# Editing a helical minibinder against a PepSY-like protein

The target is a putative beta-lactamase-inhibitor-like PepSY-like domain-containing protein from Bacteroidota: MKKTILTFVTGLFLVASSSFAQDIPQSQVPSLVINNFQMAFPKVYDIEWEMDGNLYKVEFEKGLFSKDYDIWYDQTGKIIRQKEDISNSDLPQAITSTIKSQFGGYRIDEAQKNTEGQTITYKVELENFSQEWKVIFDANGKIIQKIAD

The starting design is a 93-residue minibinder: SKEFEKLSLEEQKAVAAAHATSVIQRQAAYHTDPKLFEEIKQDLLDEIDEALDKAEKEKSKEVLQFLRKFVSNLMDKVIAAAKAKKAASGEPQ

Backbone model:
């Protein structure tokens, strides 16, 4: 039942996956971080703050299909790292071409875009009847890492 | 997910409506501005319209068409409630 419907239901069942993060109340987050966050992401829900080393990590959901986002801020409100769920149509064509040529018969189960500084990478989960892969691509479709599940 | 595809049409509508209600209620917990809720409404409807454009099966289209009406009606209630609350607080517009 189409990736949109499947993502919708899958999102409901994946809520429990971040059990080891140290949650902090919003009152412990610097005001610069809160202000920058609220300005950048005004229409979000299920907001949770955590400490990740010396960074302030916020997890939240957006939209009807509950797409997941993670943003890492330093104490001055600068974004250091960003992860977001993306649809298959948001993947660069170079990545979808590599998947078609090297992973024939696999379907894309999940896709995430990771941005850190000027570096953009994509994590794609691929599966068929017997095997699952977690594959990290650069924006040009080059495989950086491949892990069998 | 895969269990969703096995559901009847009416069961799929009920699951979709329940999820949309949960999302919209959580949006209402984090925001109060009626103008922002108008924007959220349009964004949610646009997401459904995009999903409709990609849908291949008639059952999926029917669920999404139902969901579009459901979300529109529920967001209208949220917007009306937000406007009423703003008026009671004495703020202009």
């Amino acid at each position: 039942m189409k990736k949109t419907i499947l993502t919708f239901v899958t999102g409901l069942f994946l809520v429990a996956s971040s059990s080891f993060a140290q949650d902090i109340p919003q009152s412990q987050v610097p005001s610069l971080v809160i202000n920058n966050f609220q300005m950048a992401f005004p229409k979000v829900y299920d907001i949770e703050w955590e400490m990740d080393g010396n960074l302030y990590k916020v997890e939240f959901e957006k939209g009807l299909f509950s797409k997941d986002y993670d943003i890492w801020y330093d104490q001055t409100g600068k974004i250091i790292r960003q992860k977001e769920d993306i649809s298959n149509s948001d993947l660069p064509q170079a990545i979808t071409s590599t998947i078609k040529s090297q992973f024939g018969g696999y379907r894309i189960d999940e896709a995430q875009k990771n941005t850190e500084g000027q570096t953009i990478t994509y994590k794609v989960e691929l599966e068929n009847f017997s095997q699952e892969w977690k594959v990290i691509f650069d924006a040009n479709g080059k495989i950086i890492q491949k892990i069998a599940d | 997910s895969k269990e969703f595809e096995k559901l009847s049409l009416e069961e799929q509508k009920a699951v979709a409506a329940a999820h949309a209600t949960s999302v919209i209620q959580r949006q209402a917990a984090y925001h109060t501005d009626p103008k922002l809720f108008e924007e959220i409404k349009q964004d949610l409807l646009d997401e459904i319209d995009e999903a409709l454009d990609k849908a291949e099966k008639e059952k999926s289209k029917e669920v999404l068409q139902f969901l579009r009406k459901f979300v529109s009606n529920l967001m209208d209630k949220v917007i009306a409630a937000a406007k009423a609350k703003k008026a009671a607080s004495g703020e202009p517009q």

The site consists mostly of two target loops. One runs from P42 to D46 and presents K43 and Y45. The other runs from G63 to S66 and presents the hydrophobic L64 and F65. Target E61, S87, S89, R107 and F129 complete the site. Binder helix 2 lies along target Y45, while helix 3 reaches from target K43 to L64.

All structures and binding effects here are computed, so however reasonable they look, they are predictions rather than measurements. Each trial edits the parent, the best design so far, and is compared with it.

## Helices 2 and 3 across the two target loops

Trial 1 combines E5R, H19Y, V23A and K57Y, and is far inferior by the score. The variant has no reliably predicted placement on the target. In the parent, binder H19 hydrogen-bonds to the backbone of target L64 and binder V23 rests against target Y45, while the other two positions make no lasting contact. A longer ring at 19 and a smaller side chain at 23 could weaken the hold on both loops, but neither edit is tested alone.

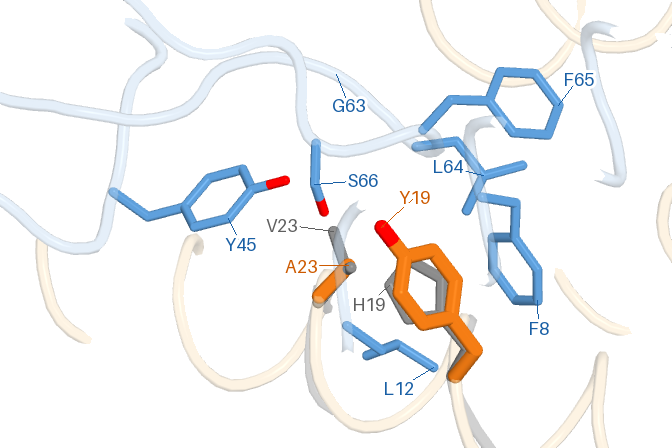
H19Y and V23A near target Y45, L64 and F65, overlaid on the parent's pose, with old side chains gray, new ones orange and target residues blue. Here and below, any dashes link polar atoms that lie close in one sampled model; the text goes by what most predictions agree on, which may be fewer bonds.

Trial 2, E47D, is level with the parent by the score and is not kept. Binder E47 in helix 3 lies against target G63, L64 and F65 and hydrogen-bonds to the L64 backbone. Aspartate, one carbon shorter, retains that bond and the F65 contact. This suggests that the carboxylate matters more than the extra reach.

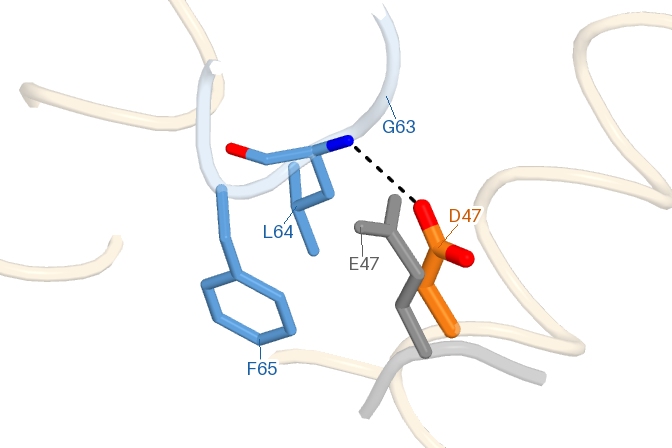
E47D beside target G63, L64 and F65.

Trial 3 brings together A16T, H19D, Y30M and D43N. By the score it is greatly inferior, and its binding mode is unresolved. Three of the replaced binder residues make polar contacts in the parent: H19 with the target L64 backbone, Y30 with the target I47 backbone, and D43 in a salt bridge with target K43. Asparagine lacks the charge for that bridge, though the four edits cannot be separated.

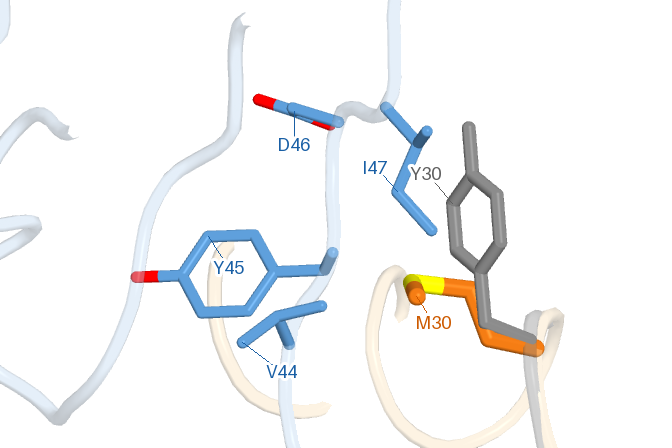
Y30M near target Y45, D46 and I47, overlaid on the parent's pose.

Trial 4, with Q12Y, R26M, E39L and S60Q, is inferior by the score. At binder position 26 in helix 2, methionine lies against target Y45 and D46 as arginine does, but cannot form the salt bridge to D46. Binder position 39 only grazes target K43 with either side chain, and 12 and 60 stay out of contact. The missing charge pair is the likeliest cause.

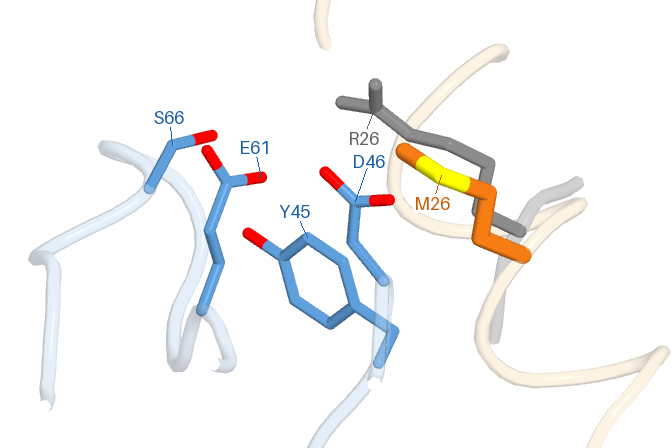
R26M with target Y45, D46 and E61.

## The periphery and the contacts with target L64

Trial 5 makes K2A, A20D, K54S and E56Y, which together prove far inferior by the score. No dependable complex is predicted. Binder K2 sits near the like-charged target R107, so removing its charge looks harmless. However, A20D puts an acid at the edge of the hydrophobic target L64, and K54S shortens the side chain that hydrogen-bonds to target S89. Either could contribute.

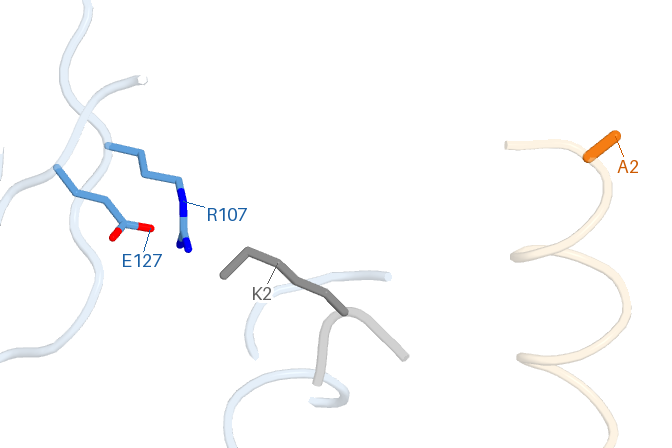
K2A near target R107 and E127, overlaid on the parent's pose.

Trial 6 is K57V, and by the score it is about equal to the parent, which stays. Binder position 57 lies in a loop, where neither lysine nor valine holds a contact with the target. That probably explains why swapping a charge for a branched hydrophobic group changes so little.

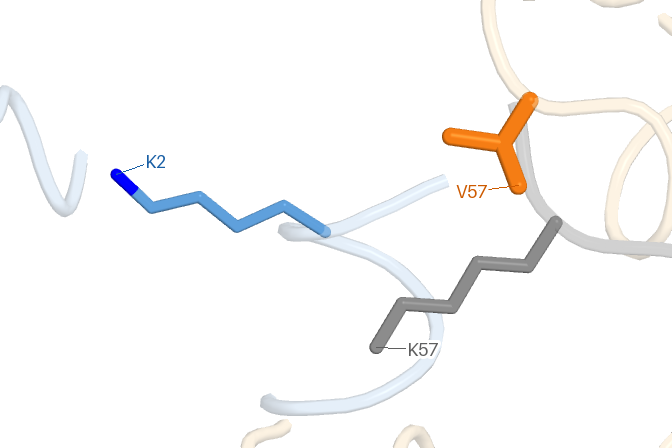
K57V, with target K2 also drawn.

In trial 7, S1L, H19L, D43E and I48W give a design much inferior by the score. Its position on the target is too uncertain to read new contacts. Leucine cannot make binder H19's side-chain hydrogen bond, and tryptophan may be too bulky where binder I48 meets target L64. D43E preserves the charge facing target K43 but lengthens its reach.

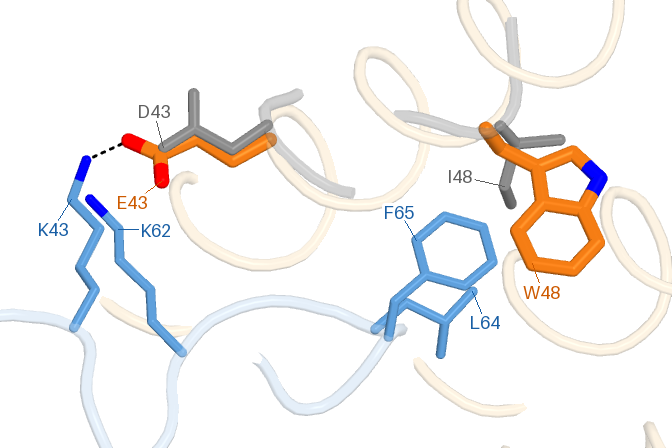
D43E and I48W near target K43, L64 and F65.

Trial 8, L44N, is superior by the score and becomes the parent. Binder L44 in helix 3 touches target G63 and L64, whereas asparagine retains only the L64 contact. Elsewhere, binder E39 gains a salt bridge with target K43, and binder L67 loosens its contact with target L64. A compact polar amide may suit a spot so near a loop backbone, letting the helix settle differently. The gain belongs to this edit, but the mechanism is an inference.

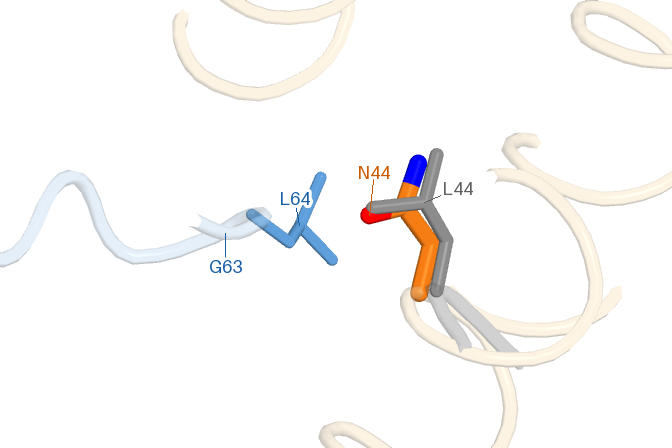
L44N beside target G63 and L64.

## The Y45 face and its acidic neighbors

Trial 9 changes helix 2 with H19M, V23L, Q27I and Y30M, and the result is far inferior by the score. Binder L23 and I27 still meet target Y45. However, M19 loses the hydrogen bond to the target L64 backbone, and M30 merely brushes target V44, giving up tyrosine's contacts with Y45 through I47. Binder R26 also loses target Y45 and its salt bridge to E61, and binder H31 no longer lies against target K43. Binder I48, A51 and L64 all gain contact with target F65, but this added hydrophobic contact apparently cannot cover the losses.

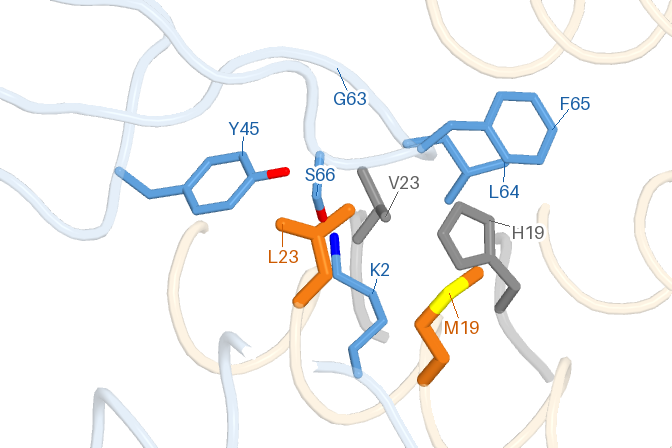
V23L and H19M near target Y45, L64 and F65.

For trial 10, the edits are Y30V, N44S, E47R and I48L. The variant is heavily inferior by the score, with no trustworthy docking geometry. In this parent, binder E47 hydrogen-bonds to the backbone of both target L64 and F65. Arginine replaces a hydrogen-bond acceptor with a positively charged donor, a poor match for backbone NH groups. It is a plausible cause, although all four edits alter contacting residues.

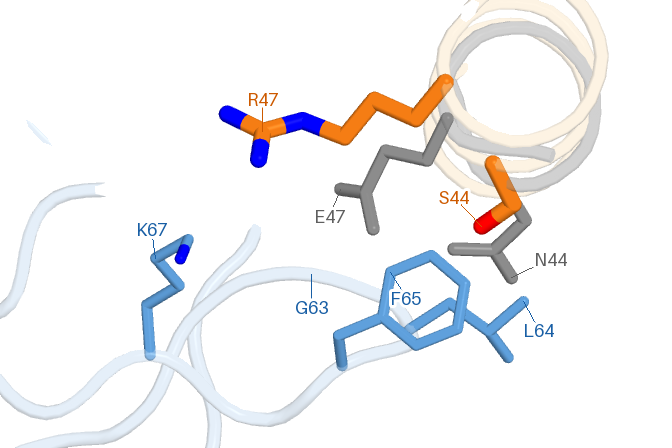
E47R and N44S near target G63, L64 and F65, overlaid on the parent's pose.

Trial 11 groups R26N, E39I, N44M and V71A and comes out inferior by the score. Binder N26 stays against target Y45 but loses arginine's salt bridges to D46 and E61. Binder I39 loses the bridge to target K43. Binder M44 still reaches target L64, while A71 in helix 4 no longer does. New hydrogen bonds from binder H19 to target S66 and from binder Q27 to the target K43 backbone, plus renewed contact between binder L67 and target L64, seem too little to offset this.

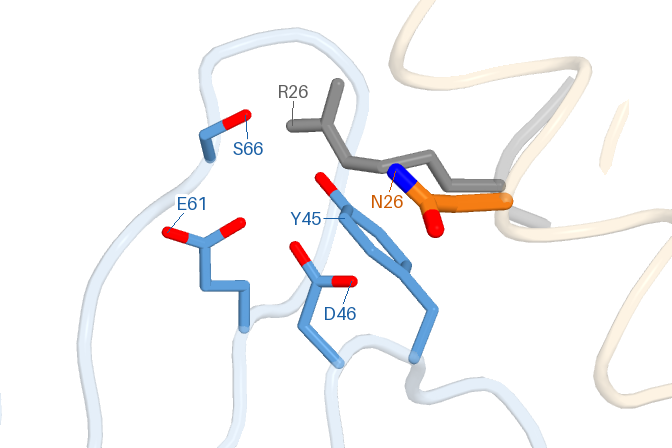
R26N with target Y45, D46 and E61.

Trial 12, made of A20Q, R26K, Y30E and E47I, is inferior by the score by a wide margin. Binder K26 retains the bridge to target D46 but not E61. Binder E30 touches only target Y45 and brings a negative charge near an already acidic patch. Binder I47 covers target G63 through F65 without glutamate's hydrogen bonds. Binder Q20 gains contact with target L64, yet binder H19 loses its bond to that residue's backbone. The loop is thus covered but stripped of polar partners, which may account for much of the drop.

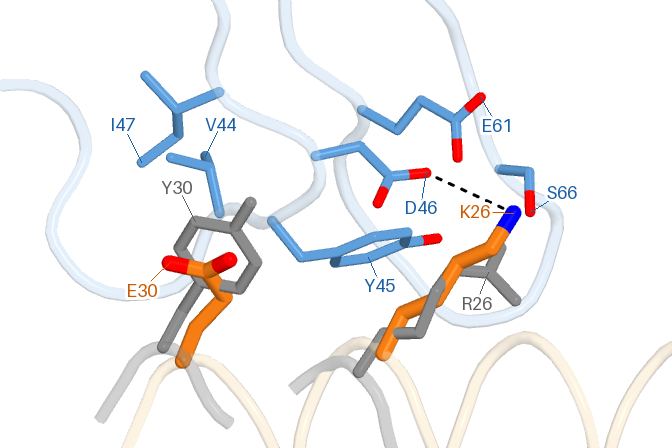
Y30E and R26K among target Y45, D46, I47 and E61.

Trial 13 introduces Y30A, F37L, S60D and A84P. It is superior by the score, and all four edits pass into the new parent. Binder A30 retains contact with target Y45 but gives up target D46 and I47, including the backbone hydrogen bond. The other three positions do not engage the target before or after. The contacts do not explain the gain, and no single edit can take credit. Tyrosine at 30 is evidently dispensable in this setting, so its removal need not be what hurts trials 3, 9, 10 and 12.

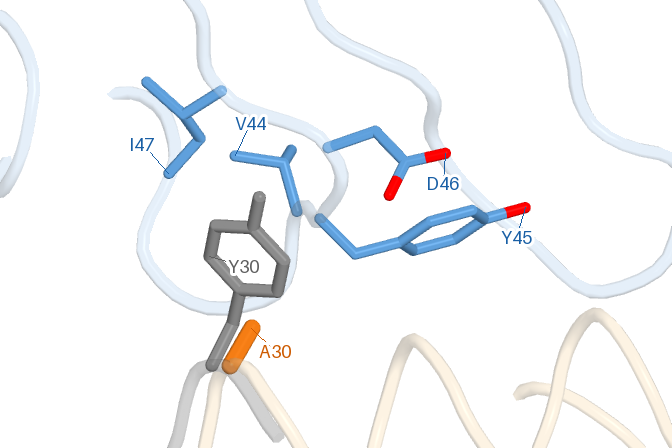
Y30A beside target V44, Y45, D46 and I47.

## Around the L64 loop and the edges of the site

Trial 14 carries A20N, E47R, K54I and L67H, and the score marks it as far inferior. The prediction settles on no convincing complex. As in trial 10, arginine displaces the binder glutamate that bonds to the target L64 and F65 backbone. Isoleucine at 54 cannot hydrogen-bond to target S89, and positions 20 and 67 become polar at the fringe of target L64. The repeat adds suspicion of E47R without isolating it.

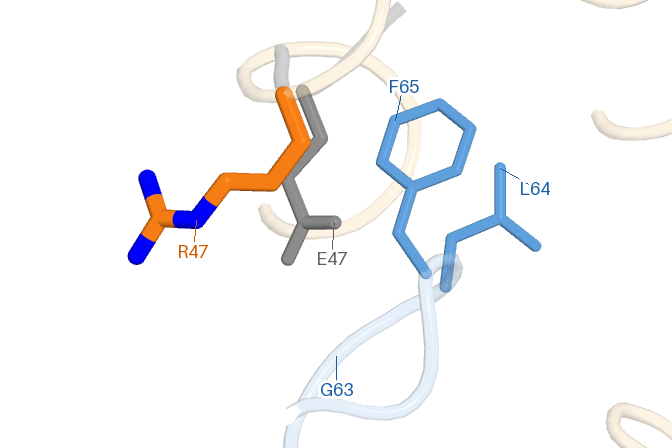
E47R near target G63, L64 and F65, overlaid on the parent's pose.

Trial 15, the single edit N44I, is inferior by the score. Isoleucine touches target L64 just as asparagine does. Binder Q27 gains a hydrogen bond to the target K43 backbone, while binder V71 loses target L64. Asparagine has now outperformed both leucine and isoleucine in direct comparisons, suggesting that a bulkier hydrophobic group here seats the loop less well.

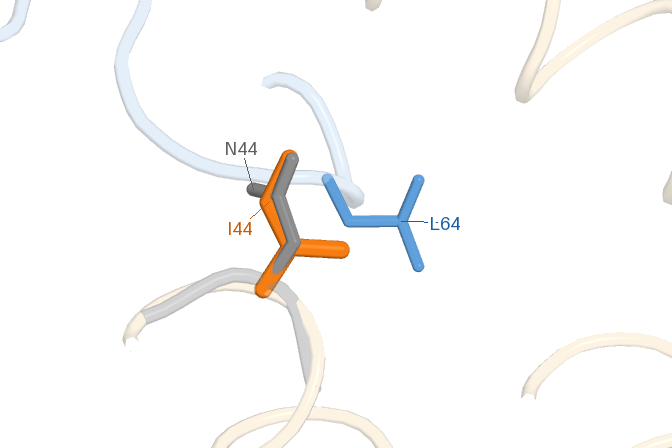
N44I beside target L64, with the parent overlaid on the variant's pose.

With K2Q, trial 16 is roughly unchanged by the score and is not adopted. Binder K2 in helix 1 only skims target R107 and F129. Glutamine removes the positive charge and settles against F129, while binder K54 loses its hydrogen bond to target S89. These peripheral changes may cancel, or may both count for little.

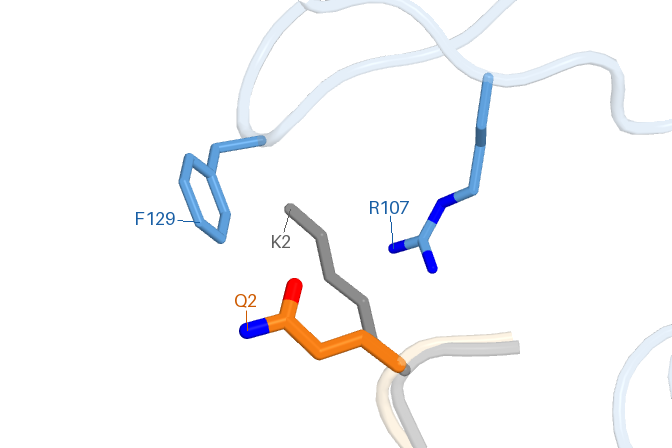
K2Q near target R107 and F129, with the parent overlaid on the variant's pose.

Trial 17 applies R26Q, Q27F, L36M and E39D and is inferior by the score. Binder Q26 and F27 both touch target Y45, and M36 stays against target K43, which D39 only grazes. The salt bridges from position 26 to target D46 and E61 disappear. The binder also shifts: its A30 leaves target Y45, and its H31 loses target K43 and the hydrogen bond to the V44 backbone. It gains contacts from F4, H19 and L67 to target V9, S66 and F65, respectively. Losing arginine is again a likely contributor, though the new phenylalanine could also drive the shift.

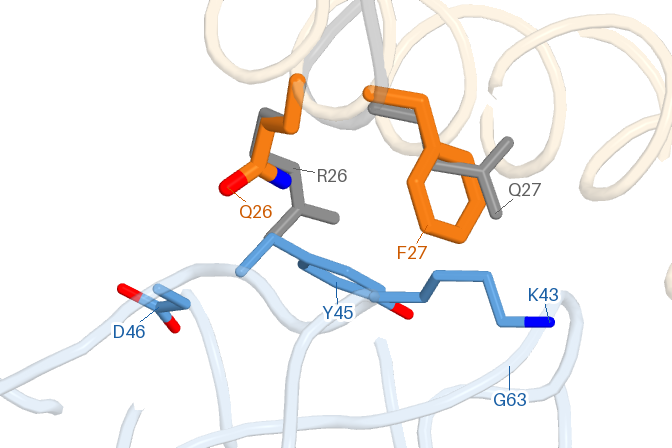
R26Q and Q27F near target K43, Y45 and D46, with the parent overlaid on the variant's pose.

## The resulting interface

The best design is that of trial 13, carrying Y30A, F37L, L44N, S60D and A84P: SKEFEKLSLEEQKAVAAAHATSVIQRQAAAHTDPKLLEEIKQDNLDEIDEALDKAEKEKDKEVLQFLRKFVSNLMDKVIAAAKPKKAASGEPQ

It is far superior to the starting design by the score, and its interface is predicted with confidence.

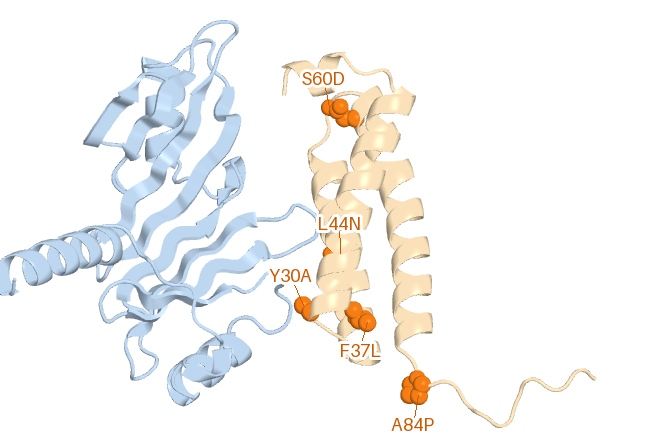
The whole final complex, with the target pale blue, the binder pale orange and side chains that differ from the start as orange spheres.

The predictions favor a binder that holds both target loops with a mix of close contact and polar bonds. Around target Y45, they favor binder V23, Q27 and A30, with arginine at 26 reaching the acids D46 and E61. Every variant replacing that arginine fares worse, though each carries other edits too. Target K43 is flanked by binder L36 and I40 and paired with the acidic D43, while binder H31 bonds to the target V44 backbone.

At the target L64 loop, the predictions favor backbone hydrogen bonds from histidine at binder position 19 and an acid at 47, where aspartate does about as well as glutamate. Binder I48 and V71 supply moderate hydrophobic contact, and position 44 does best with asparagine, the most directly supported preference. Binder positions 2 and 57 tolerate the single edits tried.

For predicted binding, avoid leucine or isoleucine at 44. On the weaker evidence of combined edits, also avoid a positive charge at 47, a neutral residue at 26, and trading polar bonds to the loops for extra hydrophobic surface.